The surface this binder covers is a largely helical face of a bacterial PII-uridylyltransferase/glutamine-synthetase adenylyltransferase domain-containing protein, where nonpolar side chains lie among charged residues and loops.

The target sequence is: MPENLAEEIYRLRQRMEKELGKENDQHRNIKTGRGGMVDVEFIAQYLQLKHGKGRPDLQCRNTLDALAVLQSESLISEKDYETLSTGYKFLRRLENKLRLVHDQSVNELTADSAYLKKLARHLGYKESSGHPEQLFQQEYAARTQAIREAFNRILSCSENA

The starting binder, a 63-residue minibinder with two helices, is: PTLRDFAEALERQMLGEEQGEFDEAVAAGDTDLAEHVDQIIKASKGMFAVVFDIVAEEERRKQ

This is the structural model for those sequences.
């Protein structure tokens, strides 16, 4: 295994985020954006590569199955497992709803209020607290932030030289 | 260098190193290690398959 494996995976992830995610105040990308599905997938894949020698059961193609095995082997904490697994499930449910709404694969969320309100209703957010789109956006921000924090910690690739 | 070029170069580097480890394990007669390195090779191929699927989808959508 390359000694700089984590650094190379981090560089690849950063380029995917910047060049494919292209996030800003008006657009988020649930797959390639900050804290998106690719962050979770890369965490699972990195740990499979780092710890894979002598552990054939780590070779799971399904991300959630891989996370479960990693947790059972104590290669991620119970807290990180909860963050990554529930966050990934949330993002996969969102991906499925976007596919149904658009009748094609769509990974981008726009800041359009009417669009987000419609999407939030499809996701089951209640209007009792005011705006369902705000509830969705708050959960999305919280979950993607928690995923990205786990990504940085697990890869140990903060900007420190 | 494009994102695709970067990912292809990284894949070649990782698979080349892993293939070397596999070949060494085989030469040493360590079949358990060879099997485990082969599984690591498959994991690397899986990761880059995900990367390239995403890149190809974006290239198609922007066509």

At the outset, the binder's first helix lies along target L5, E8, R11, L12 and R15. Its second runs from target K53 and Q59, past F42 and M16, to L20. Each mutant is compared with the baseline, the best design up to that point. All structures and binding effects here are computed estimates, which only experiments could confirm.

What happens when the binder takes M14→I, Q39→E and R61→V together? The mutant ranks worse. Originally, binder M14 rests on target L5, binder Q39 meets target P56 and Q59, and binder R61 grazes target E108. The mutant cannot be placed reliably, so its contacts are unknown and no single substitution can be blamed.

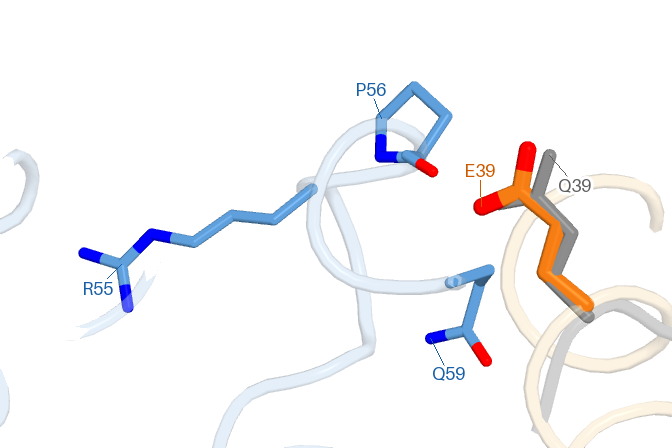
Q39→E near target R55, P56 and Q59, with the mutant overlaid on the earlier pose; close-ups show the old side chain in gray, the new in orange and target residues in blue. Each close-up shows one of several predicted models, with close polar atoms joined by dashes; some don't hold up in repeat predictions, and the text doesn't count them.

How does the combination of Q39→R, E57→S and R61→Y fare? It underperforms in silico. Besides changing the glutamine beside target P56 and Q59, it removes two charged side chains that lightly touch the target: binder E57 near target K31, and binder R61 near target E108. Again no trustworthy binding arrangement emerges, leaving the cause open.

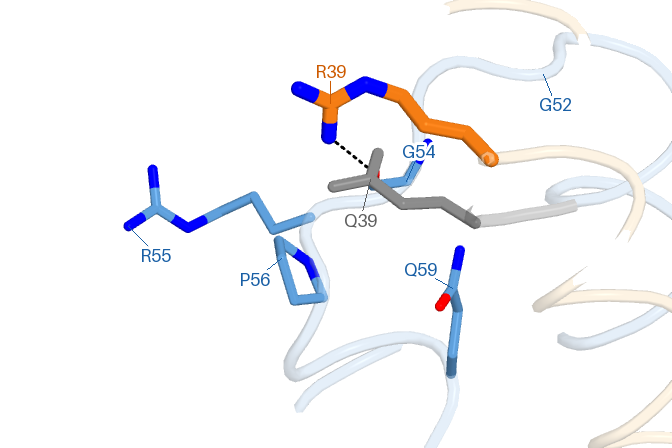
Q39→R beside target G52, G54, R55, P56 and Q59.

What follows from Q13→K, E18→W and I54→A? Predicted affinity rises, and all three enter the baseline. Binder K13 comes just within reach of the oppositely charged target E8. Binder W18 lies against target M1, whereas the glutamate only brushed target L49. Binder A54 gives up isoleucine's packing with target M16 and K31, while binder E58 gains a salt bridge to target K22. Added nonpolar contact and relief of crowding are both plausible, but this mutant cannot separate them.

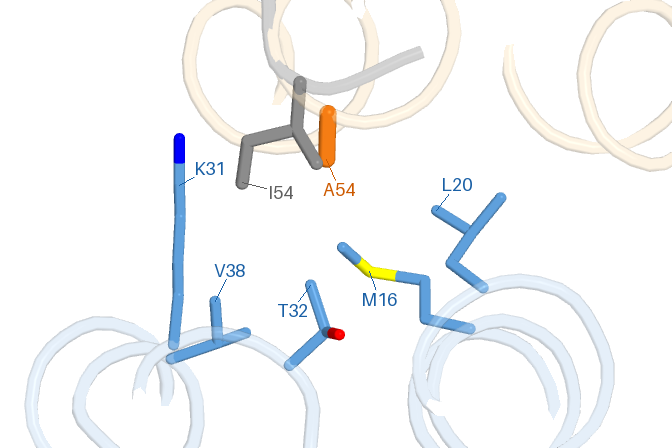
I54→A among target M16, L20, K31, T32 and V38.

What is the effect of L3→M, E17→D and E35→Q? This trio ranks worse. Binder M3 meets target R15, M16 and L20 just as leucine does, and position 35 makes no lasting contact in either form. The shorter binder D17 loses glutamate's contact with target P2, as does binder M14. That loosening may explain the result, though the substitutions are not tested separately.

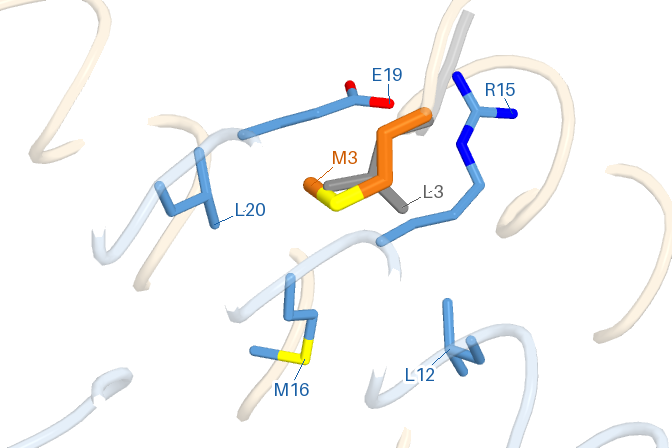
L3→M with target L12, R15, M16, E19 and L20.

Where does F48→E leave the design? Predicted affinity falls. Binder F48 only skims target L12, and glutamate has no persistent partner at all. A charge is probably unwelcome beside this nonpolar patch, and the ring may also help hold the binder's helices together.

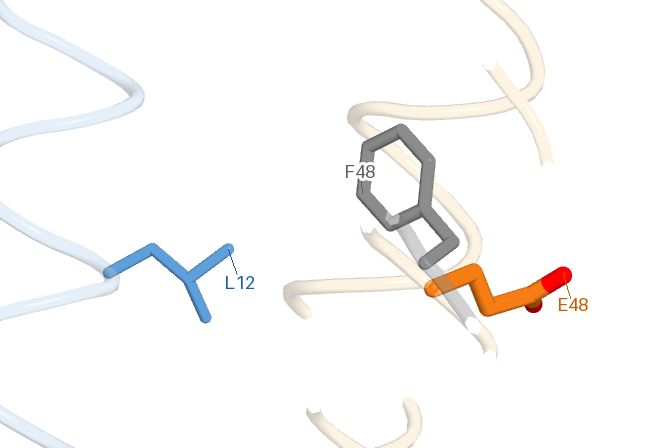
F48→E next to target L12.

How does A54→V compare with the baseline? It ranks worse. Valine sits against target M16, which alanine scarcely reaches, and binder E57 gains a hydrogen bond to target S105. However, binder E58 loses its salt bridge to target K22, and binder M14 leaves target P2. The branched side chain may improve its own contact at the expense of the wider fit.

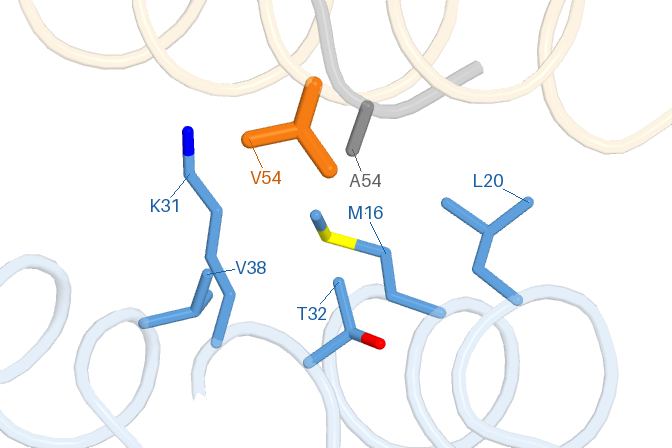
A54→V among target M16, L20, K31, T32 and V38.

What do Q39→H, A43→T and V51→F do as a set? The mutant underperforms in silico. Binder H39 keeps the contact with target Q59, and binder T43 fits more closely against target Q48 and L49. Binder F51 retains target L12 and M16 but loses valine's contact with target F42, while binder L3 trades target M16 for E19. The large ring might disturb this nonpolar region, but any of the three could be responsible.

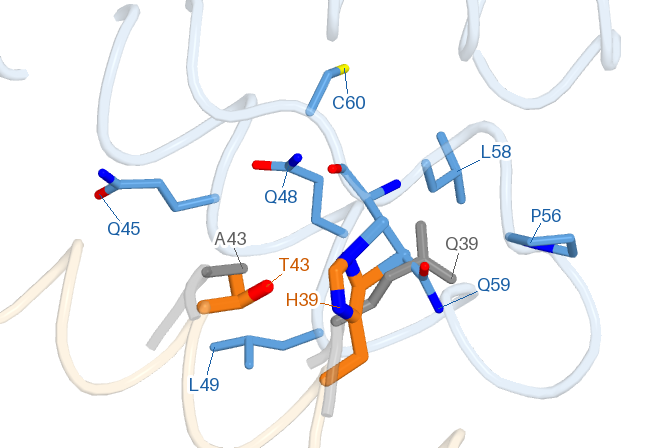
Q39→H and A43→T near target Q45, Q48, L49, P56, L58, Q59 and C60.

What comes of H36→D alone? The mutant outperforms in silico and becomes the baseline. Binder H36 hovers at the edge of target G52, G54 and R55. Aspartate settles against target K53 and hydrogen-bonds to the backbone of G54. A short, negative hydrogen-bond acceptor seems well suited to this positively charged stretch.

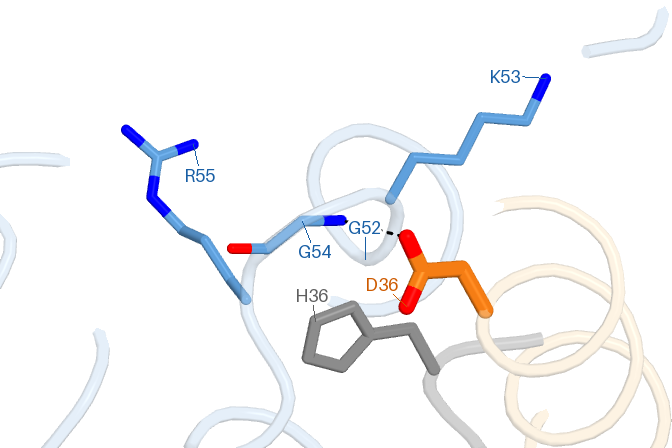
H36→D beside target G52, K53, G54 and R55.

What does F6→E do to the design? Predicted affinity rises, so E6 is carried forward. Binder F6 leans on target L12 and R15. Glutamate still meets L12, hydrogen-bonds to its backbone and forms salt bridges with target R11 and R15, charge pairing that probably drives the gain. The binder also repositions: its A7 reaches target L12 and its L10 reaches target I9 and F42, while its W18 and E21 leave target M1 and E21 loses a salt bridge to target K53.

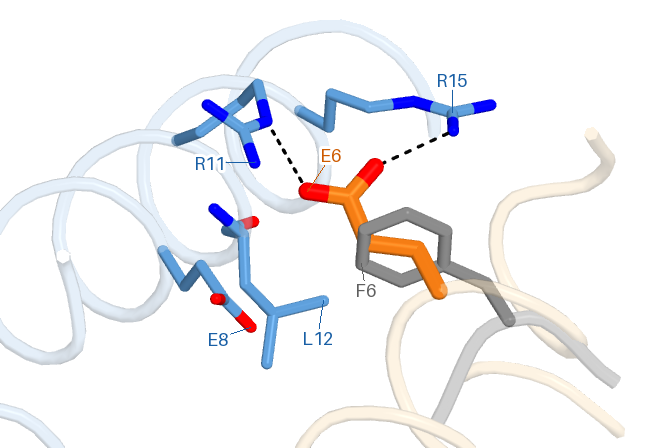
F6→E with target E8, R11, L12 and R15.

How does the design respond to A54→W? It ranks far worse. Binder A54 makes only glancing contact with target L20 and T32, and the tryptophan mutant has no dependable placement on the target. Together with the valine result, this suggests there is little room here, although no specific clash can be identified.

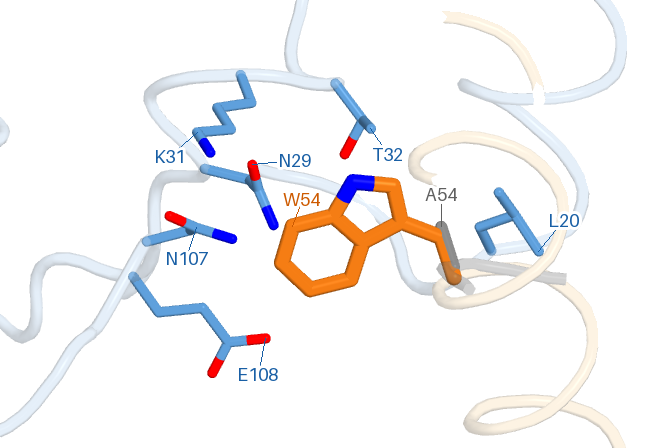
A54→W overlaid on the earlier pose, near target L20, N29, K31, T32, N107 and E108.

What is the outcome of F48→M? Predicted affinity drops. In this baseline, binder F48 lies against target F42; methionine meets target L12 instead. The binder moves, gaining contacts at target P2, but its L10 loses target I9 and L12 and its E6 loses the salt bridge to target R11. Since both glutamate and methionine do worse, the ring's shape probably matters as well as its nonpolar character.

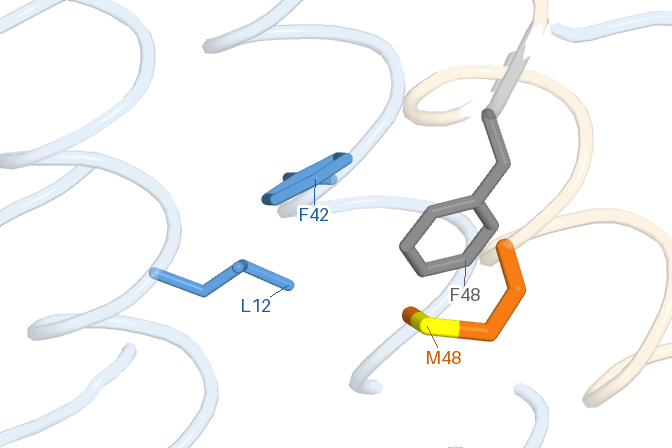
F48→M with target L12 and F42.

What happens with M14→D? The mutant underperforms in silico by a wide margin. Binder M14 nestles among target L5, F42 and L49, whereas aspartate reaches only target P2. As the binder resettles, its L10 loses target I9 and F42, despite new contacts from its M47 and V50. A short, charged side chain apparently cannot serve this hydrophobic cluster.

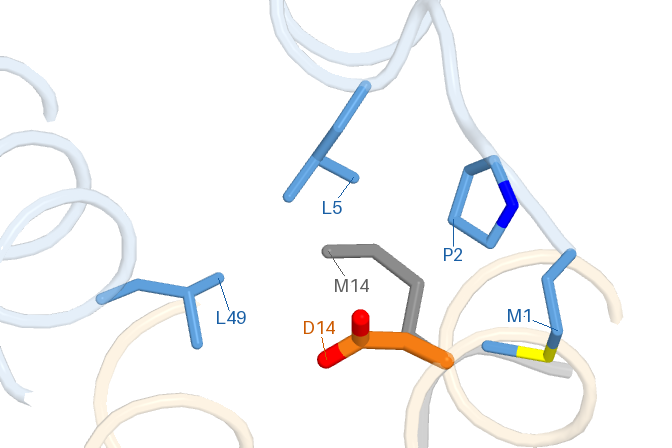
M14→D near target M1, P2, L5 and L49, with the old binder overlaid on the new pose.

How do M14→N, W18→N and E58→V fare together? They rank worse. Binder N14 merely grazes target P2 and L5, and binder N18 loses tryptophan's hold on target Q48, L49 and Q59. Binder V58 adds target M16 to the existing contact with L20, and the binder sits differently overall. Losing two large nonpolar side chains is a likely cause, though each substitution's share is unknown.

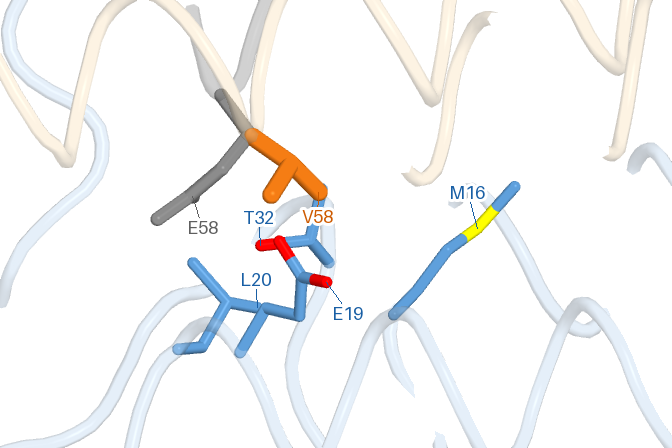
E58→V near target M16, E19, L20 and T32, with the old binder overlaid on the new pose.

What does W18→E, a return to the starting residue, do by itself? Predicted affinity falls. The broad ring of binder W18 spans target Q48, L49 and Q59, while glutamate hardly reaches L49. In the altered arrangement, binder E21 regains its salt bridge to target K53, but binder L10 comes away from target I9 and L12. Tryptophan thus contributes in this baseline, probably by covering surface and steadying the first helix.

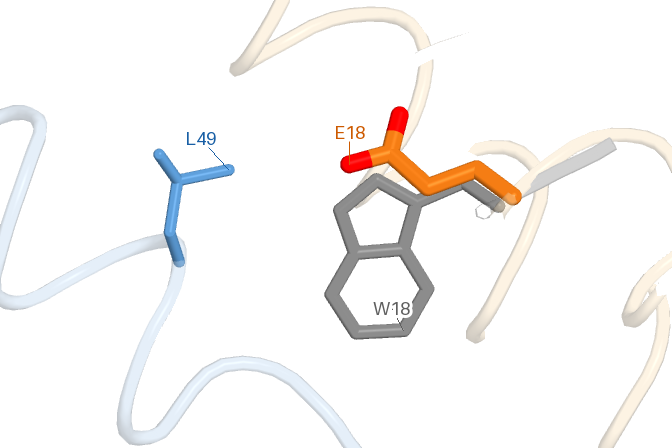
W18→E beside target L49, with the old binder overlaid on the new pose.

How does E21→L turn out? It ranks better and joins the baseline. Both side chains are peripheral: the binder's glutamate brushes target K53 and G54, and leucine brushes target L49 and Q59. Elsewhere, binder M14 gains target I9 and binder Q39 hydrogen-bonds to target R61. Leucine's own contacts explain little, so the benefit may be indirect.

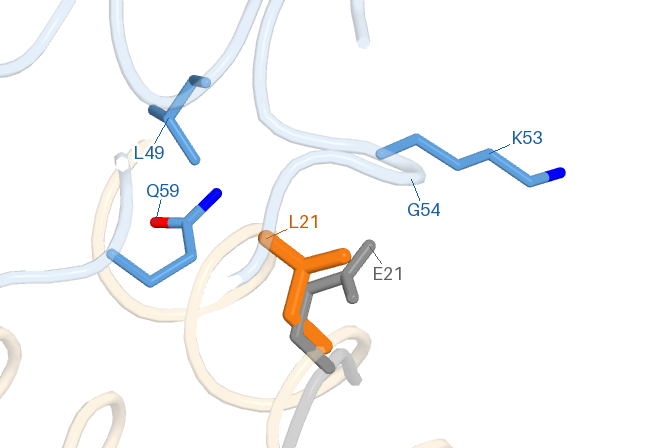
E21→L with target L49, K53, G54 and Q59.

What is the result of Q39→M? Predicted affinity is essentially unchanged, and the baseline keeps glutamine. Methionine still lies along target R61 but lacks the hydrogen bond, while binder V37 picks up target Q59. Either that bond is worth little or the new contact offsets its loss.

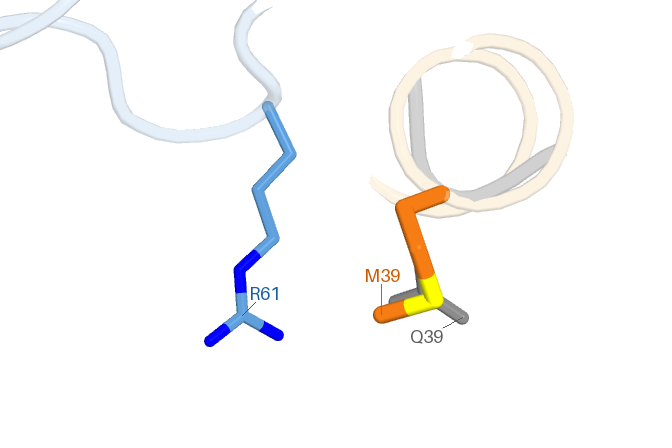
Q39→M beside target R61.

What about P1→D, at the binder's N-terminus? The mutant ranks about level with the baseline and is not carried forward. Both residues hydrogen-bond to target R15 through their own backbone, which probably makes the side chain unimportant. Aspartate forms no salt bridge with that arginine.

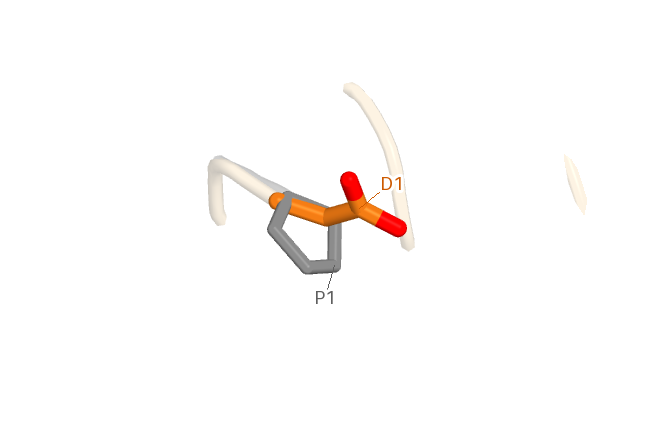
P1→D, with no target residue close enough to be drawn.

Where does M14→G lead? Predicted affinity falls steeply. Binder M14 now contacts target L5, I9 and F42, and glycine keeps none of them. The binder changes position, and its L10 loses target I9 and F42. As with aspartate, the cluster goes unfilled, so the missing nonpolar side chain is the likely common cause. Glycine may also weaken the helix.

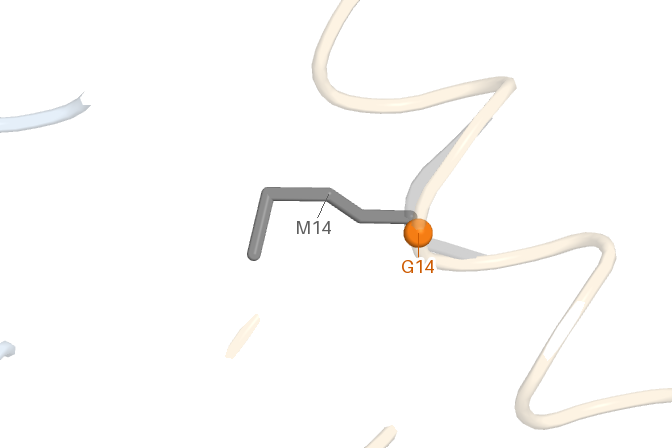
M14→G, with the old binder overlaid on the new pose and no target residue close enough to be drawn.

How does Q39→Y compare? It ranks far worse. Tyrosine abandons glutamine's hydrogen bond and packing with target R61 and meets target G52 and Q59 instead. The binder is displaced, with its E6 losing target L12 and its L10 losing target I9 and L12. Because methionine is tolerated without the hydrogen bond, the rigid, bulky ring is the more likely problem.

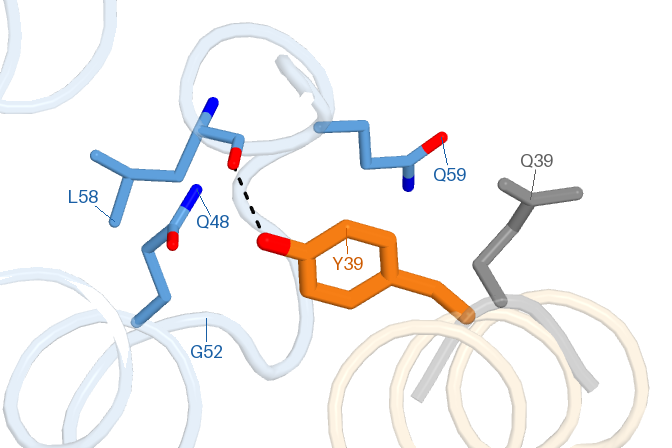
Q39→Y near target Q48, G52, L58 and Q59, with the old binder overlaid on the new pose.

The best design overall carries F6→E, Q13→K, E18→W, E21→L, H36→D and I54→A. It ranks far better than the start, and its interface is predicted with confidence.

Its sequence is: PTLRDEAEALERKMLGEWQGLFDEAVAAGDTDLAEDVDQIIKASKGMFAVVFDAVAEEERRKQ

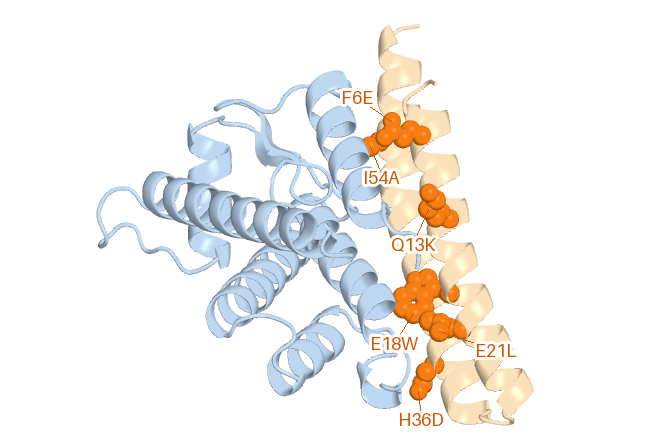
The whole final complex, with the target in pale blue, the binder in pale orange and side chains that differ from the start as orange spheres.

The predictions favor a binder that covers the target's hydrophobic patch of L5, I9, L12 and F42. Binder M14 supplies a long nonpolar side chain there and F48 an aromatic ring, alongside L10 and M47. Binder L10 is never substituted, but it loses target I9 in many of the poorer mutants. A broad ring is preferred at binder position 18, over target Q45, Q48, L49 and Q59, while binder L3 and V51 cover target M16.

At the rim, the predictions favor complementary charge: binder E6 pairs with target R15 and binder K13 with target E8, although K13 is never tested alone. Aspartate at binder position 36 and leucine at 21 each improve the ranking, yet neither is among the final design's main contacts. Binder position 39 accepts a slender, uncharged side chain along target R61, and position 1 tolerates either residue tried.

The changes to avoid, by these predictions, are short or polar residues at binder position 14, loss of the rings at 18 and 48, tyrosine at 39, and extra bulk at 54, where alanine beats both valine and tryptophan.